# Ranking variants of a minibinder against a NUDIX domain protein

The target is a NUDIX domain-containing protein from Oceanospirillum: MSRERIAALPVRKRKNRADEICLVTSRQHGYWMIPMGKKERKLSKADVARLEAYEEAGVLGTLSRRKCFAVNTCSGKKGKKRSVIIYPMKVRNILKRWPEKRERKRCWIPVKKLKKYLADKTLAKAISKQLI

The starting design is a 77-residue minibinder: LVEKDGQNDMSIDDVKELIKFAKAFRKRFKRAMKRFLKANKGDGSKDVKQHYKEMKEDYDGLGMIKNDNEARLKAKQ

Predicted structure:
Amino acid sequence: MSRERIAALPVRKRKNRADEICLVTSRQHGYWMIPMGKKERKLSKADVARLEAYEEAGVLGTLSRRKCFAVNTCSGKKGKKRSVIIYPMKVRNILKRWPEKRERKRCWIPVKKLKKYLADKTLAKAISKQLI
Amino acid sequence: LVEKDGQNDMSIDDVKELIKFAKAFRKRFKRAMKRFLKANKGDGSKDVKQHYKEMKEDYDGLGMIKNDNEARLKAKQ
Repeated sequence: MSRERIAALPVRKRKNRADEICLVTSRQHGYWMIPMGKKERKLSKADVARLEAYEEAGVLGTLSRRKCFAVNTCSGKKGKKRSVIIYPMKVRNILKRWPEKRERKRCWIPVKKLKKYLADKTLAKAISKQLI
Repeated sequence: LVEKDGQNDMSIDDVKELIKFAKAFRKRFKRAMKRFLKANKGDGSKDVKQHYKEMKEDYDGLGMIKNDNEARLKAKQ
């Protein structure tokens, strides 16, 4: 039984340049990842995605009404299986201060560089296919 | 405190979504702040005071986002 994670995929539009994805470092080992967390009993999955983007990345955005997709991957502790439900997010605000700023770095990269930056290469491939 | 991005193209519905989110998460922060104070009752340490101050700043920041978008909504109508 794989663990379920709910993620936001924050995308910001750039004038005359490729769209960019927000990544954050993991707390413990500093690997680049997208904002994500466990499901919460009193929140919809979409609201979990919004919460994690805010808390981990300092990003507020709007979600597509119905778009999410799932990726089965191995991440974290030595190939532990996970099911990641991903909500693409249009970035609206980028905060200078946010709950986990002291614990995480944040960066913005073009989609074509996802495989270079994301530690989870399966996740990077799946995201790239969805955004092309 | 807040860096704007992508707001020039926001629809009325997008503005309403941000207001709704900011209001919902301000409520969540308020409950978390109350729980934090209760769990740390009588603890006057510098670390506890600093953590509460940071929670309050996050709560206030969401309030600013809510107010900004409420003003934007009014201007669009």

Every structure here, and every gain, loss or tie in affinity, is estimated by computation rather than measured.

The target site combines a strand edge around R92 and I94, a strand segment from L60 to T62, a helix bearing R50, L51 and Y54, and a basic loop from K96 to R102. The binder pairs its first strand with that edge and lays two helices across the rest. Each mutant is made from, and compared with, the incumbent, meaning the best design so far.

## L1V and R28N

With L1V at the binder's N-terminus and R28N in helix 1, predicted affinity falls. In the incumbent, L1 shares a backbone hydrogen bond with target K96, and R28 rests against target L51. The mutant cannot be placed reliably, so neither replacement can be singled out.

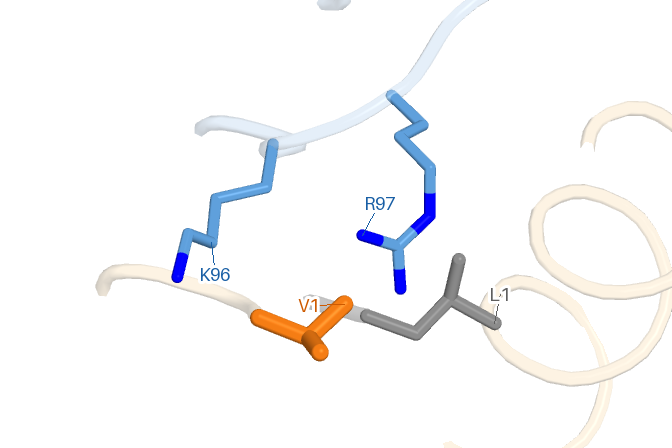
L1V near target K96 and R97, with the old side chain gray, the new one orange and target residues blue. Only one of the repeated predictions is pictured each time, with dashes for its possible hydrogen bonds; the text follows the consensus of the predictions, so the two can differ.

## F25R

F25R, in helix 1, makes predicted affinity fall sharply. The phenylalanine lies against target L51, a nonpolar partner that probably suits a charged side chain poorly, although the mutant's binding mode is too uncertain to confirm this.

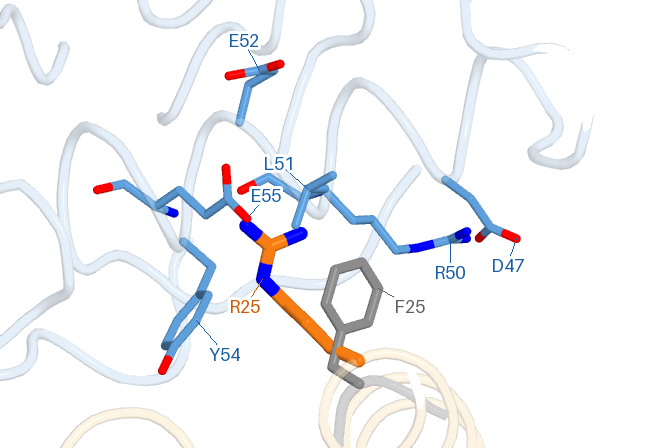
F25R, overlaid on the incumbent's pose, near target R50, L51 and Y54.

## K4E and R28Y

Combining K4E in the strand with R28Y in helix 1 lowers predicted affinity. K4 only grazes target R92 and N93, while R28 meets target L51. No dependable model of the new contacts emerges, leaving the cause open. The starting design remains the incumbent.

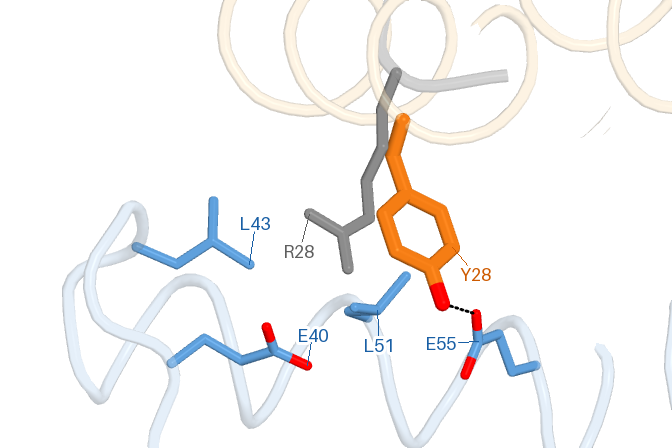
R28Y beside target L51 and E55.

## D5V

When the strand takes D5V, predicted affinity rises sharply, and this mutant becomes the incumbent. Valine keeps the backbone hydrogen bond to target R92 and adds packing against target R92 and I94. Elsewhere, binder D58 gains contact with target W98, and binder I65 with target L95. Valine favors a strand conformation far more than aspartate does, so a steadier strand may contribute alongside the packing.

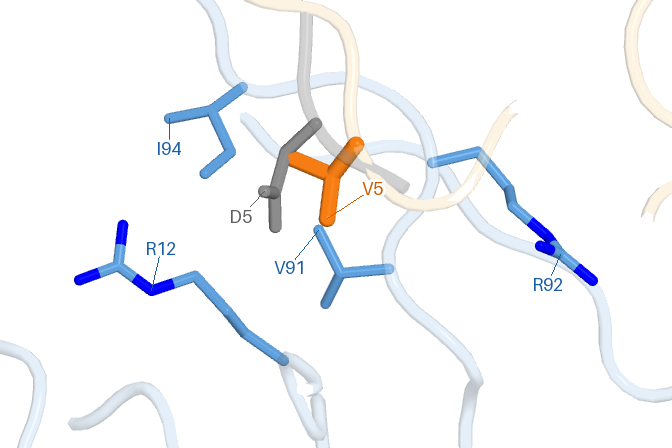
D5V among target R12, V91, R92 and I94.

## E54W

E54W, in helix 2, leaves predicted affinity about level and is not kept. The glutamate touches target R97 and forms a salt bridge with target R102, whereas tryptophan leans against the latter. The new packing may roughly repay the lost charge pairing.

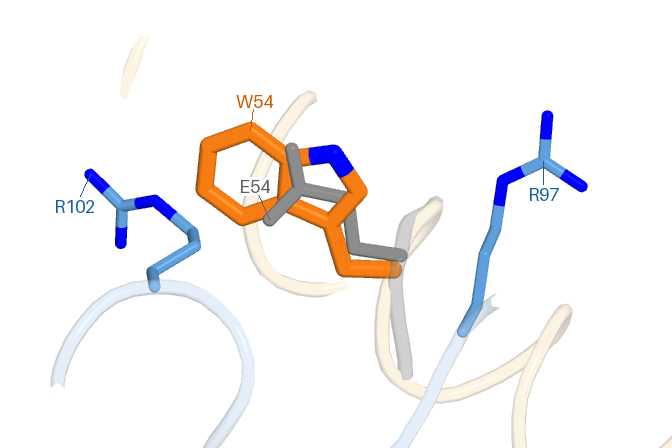
E54W beside target R97 and R102.

## D14E and L18M

This mutant carries D14E and L18M in helix 1, and its predicted affinity rises. Both are carried forward. The longer E14 retains the salt bridge to target R92 and adds hydrogen bonds to target T62 and S64. M18 covers the same patch as leucine, formed by target L60, G61, T62 and R92. Extra reach or a more adaptable fit could be responsible, but neither replacement is tested alone.

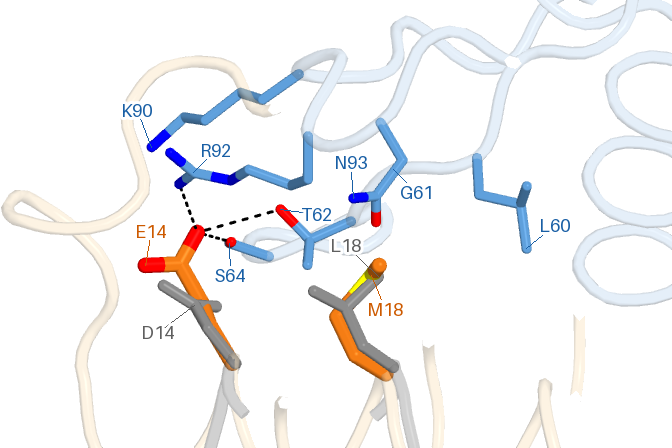
D14E and L18M with target L60, G61, T62, S64 and R92.

## M18Q and E54D

Together, M18Q in helix 1 and E54D in helix 2 bring a steep fall in predicted affinity. Of methionine's partners, glutamine keeps only target T62. D54 forms salt bridges with target R97 and R102 but loses packing against the former. A polar amide in the close-packed position 18 is a plausible cause, though the pairing prevents firm attribution.

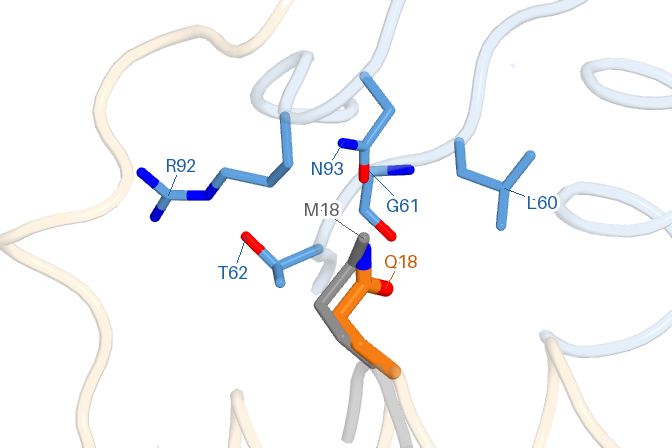
M18Q near target L60, G61, T62 and R92.

## D58V

D58V, in helix 2, raises predicted affinity and joins the incumbent. Aspartate forms a salt bridge with target R97 while touching target W98 and P99. Valine gives up the bridge and nestles against that whole stretch, and binder E3 gains a salt bridge to target R12. Despite its positive charge, this loop seems to reward nonpolar contact with its rings and arginine stem.

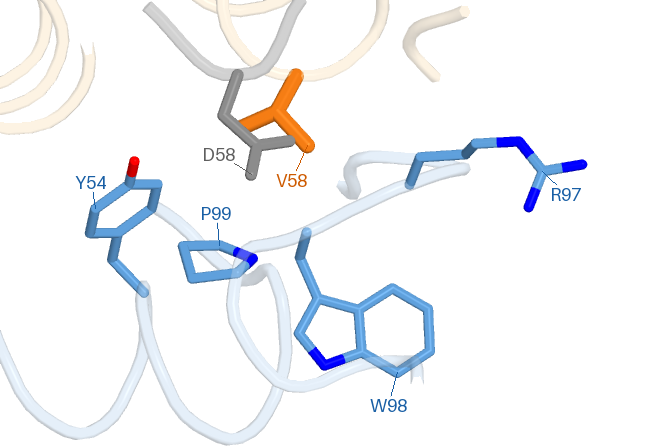
D58V among target Y54, R97, W98 and P99.

## V5R

With V5R in the strand, predicted affinity hardly moves, so valine stays. Arginine preserves the backbone hydrogen bond and packing at target V91 and R92, but loses target I94 and approaches the like charges of target R12 and R14. This tolerance suggests that the earlier gain owes more to removing aspartate than to valine in particular.

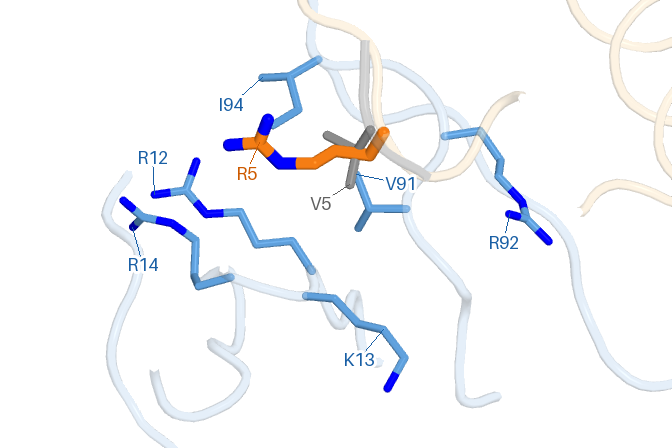
V5R near target R12, R14, V91, R92 and I94.

## S11T

The loop replacement S11T has no clear effect on predicted affinity and is set aside. Neither serine nor threonine makes lasting contact with the target, so the added methyl group presumably has little to act on.

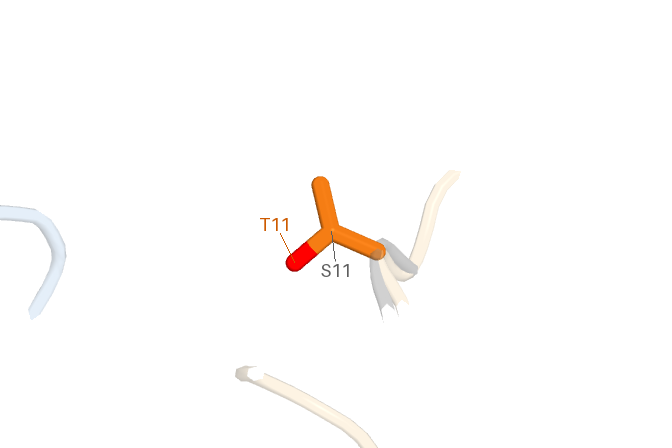
S11T, with no target residue near enough to draw.

## E14F

Introducing E14F into helix 1 causes a large fall in predicted affinity. Phenylalanine cannot supply glutamate's hydrogen bond to target T62 or its salt bridge to target R92, and its ring needs more room. Without a trustworthy pose, this mutant alone cannot separate lost polarity from added bulk.

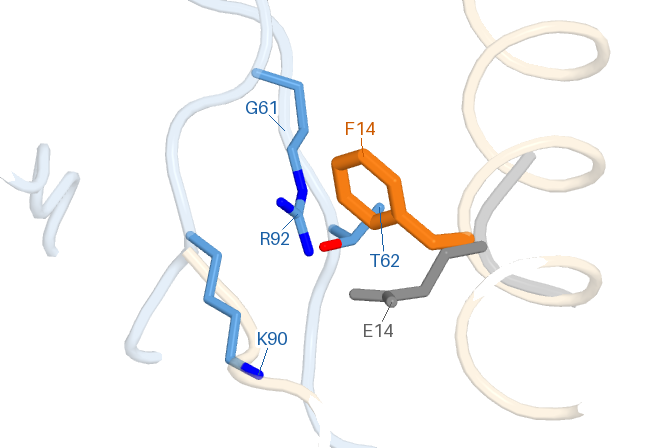
E14F, overlaid on the incumbent's pose, near target T62, K90 and R92.

## E14I

E14I, at the same position, holds predicted affinity about steady. Isoleucine still touches target T62, although the hydrogen bond and salt bridge disappear. Those polar contacts therefore look dispensable, pointing to size or shape as phenylalanine's problem. The incumbent keeps E14.

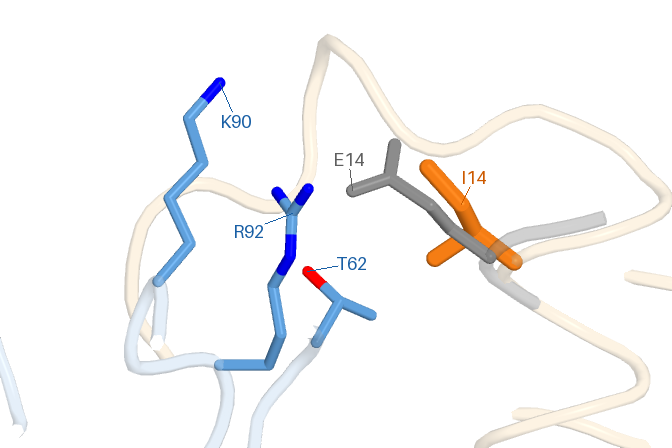
E14I beside target T62, K90 and R92.

## E3S

After E3S in the strand, predicted affinity is essentially unchanged, and E3 stays. Serine loses the salt bridge to target R12 and the packing against target I94, yet keeps the backbone hydrogen bond to the latter. The main chain appears to do the important work here.

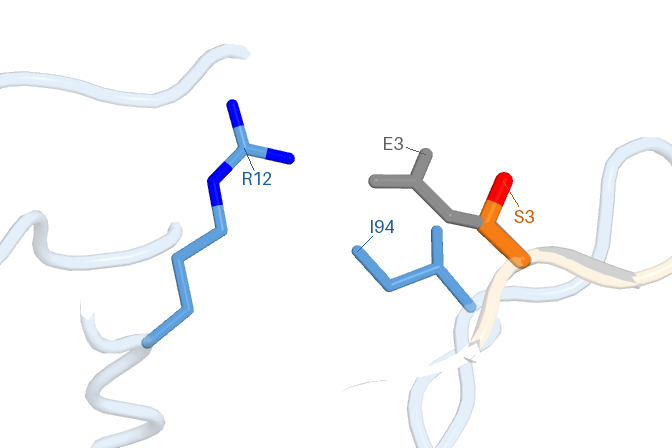
E3S with target R12 and I94.

## V58K

V58K puts a positive charge in helix 2, and predicted affinity falls steeply. Lysine finds a salt bridge with target E55 and a backbone hydrogen bond with target Y54. It stays against target P99 but leaves target R97 and W98. Since valine outranks both aspartate and lysine, compact nonpolar packing probably matters more here than charge pairing.

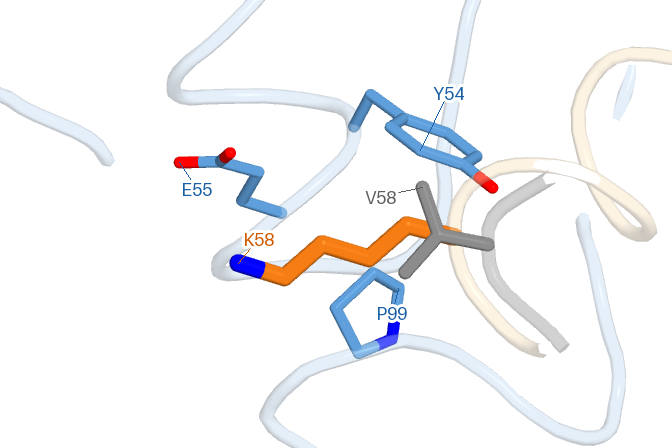
V58K near target Y54, E55 and P99, with the old binder overlaid on the new pose.

## M10F and G61E

Pairing M10F in a loop with G61E in helix 2 greatly lowers predicted affinity. F10 contacts target R92, as methionine does. Binder G61 only brushes target L95, whereas glutamate presses against it and hydrogen bonds to the backbone of target K96 and R97. Meanwhile, binder L1 loses its bond to target K96, and binder V58 parts from target P99. Added bulk may disturb the fit along this loop, but either replacement could be responsible.

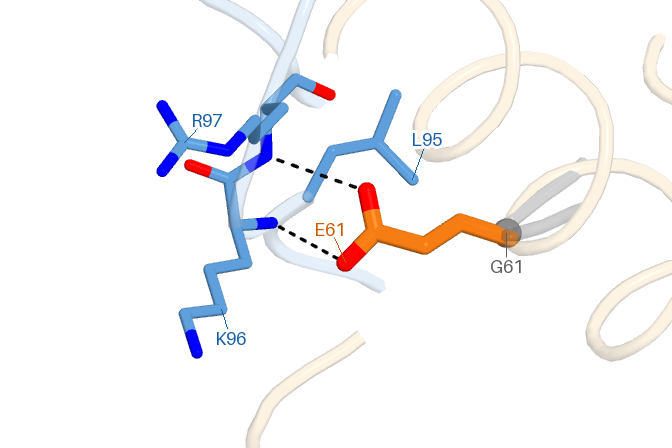
Binder G61E beside target L95, K96 and R97.

## L62M

For L62M in helix 2, predicted affinity falls a long way. Both side chains sit against target Y54 and L60, so the local contacts do not explain the result. Salt bridges from binder E3 to target R12 and binder E17 to target R50 vanish, hinting that leucine's branched shape may help seat the whole binder.

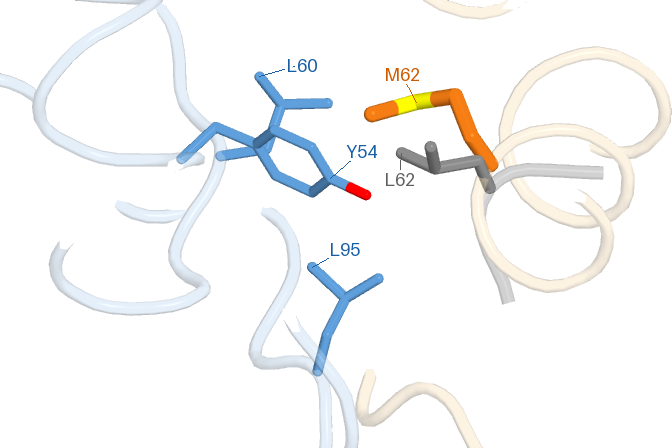
Binder L62M near target Y54, L60 and L95.

## R28M

R28M, in helix 1, roughly ties the incumbent in predicted affinity and is not adopted. Methionine maintains contact with target L51 while giving up a salt bridge to target E55. Arginine's long hydrocarbon stem may be its most useful part here.

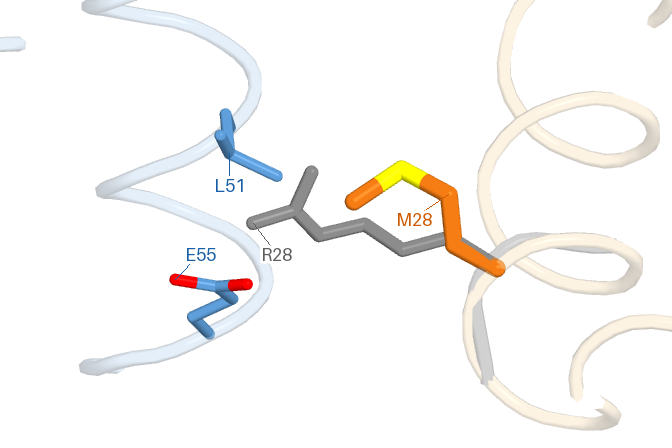
R28M beside target L51 and E55.

## E3M

The strand replacement E3M makes little difference to predicted affinity, and the incumbent stands. Methionine keeps both the backbone hydrogen bond and the packing with target I94, but has no salt bridge to target R12. As with serine, side-chain identity seems secondary.

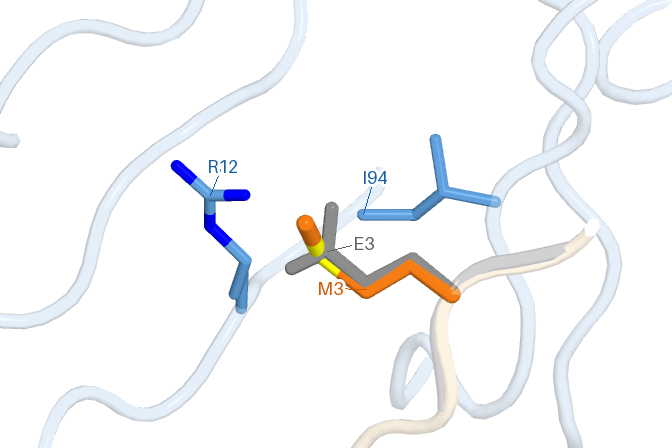
E3M with target R12 and I94.

## The resulting design

The best design overall carries D5V, D14E, L18M and D58V: LVEKVGQNDMSIDEVKEMIKFAKAFRKRFKRAMKRFLKANKGDGSKDVKQHYKEMKEVYDGLGMIKNDNEARLKAKQ

Its predicted affinity is far above that of the start, and its interface is modelled with confidence.

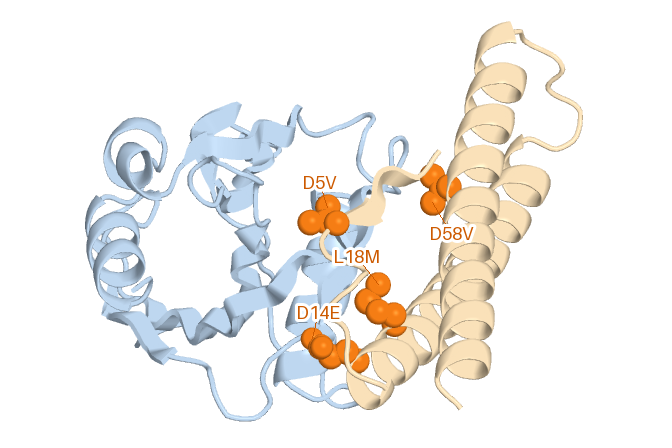
The final complex, with the target pale blue, the binder pale orange and side chains that differ from the start as orange spheres.

## What this target wants from a binder

The predictions favor a binder strand whose backbone pairs with target R92 and I94. Binder position 3 accepts varied side chains, while position 5 does much better with valine or arginine than with aspartate.

On the binder's helices, they favor well-fitted nonpolar residues: M18 over target L60 to T62, F25 against target L51 and Y54, V58 against target R97 to P99, and L62 against target Y54 and L60. Salt bridges surround this core, but those from binder positions 3, 14, 28 and 54 can each be traded away at little predicted cost.

The binder replacements to avoid are arginine at 25, aspartate or lysine at 58, phenylalanine at 14 and methionine at 62. Glutamine at 18, glutamate at 61 and asparagine or tyrosine at 28 are also suspect, though each appears only alongside another replacement.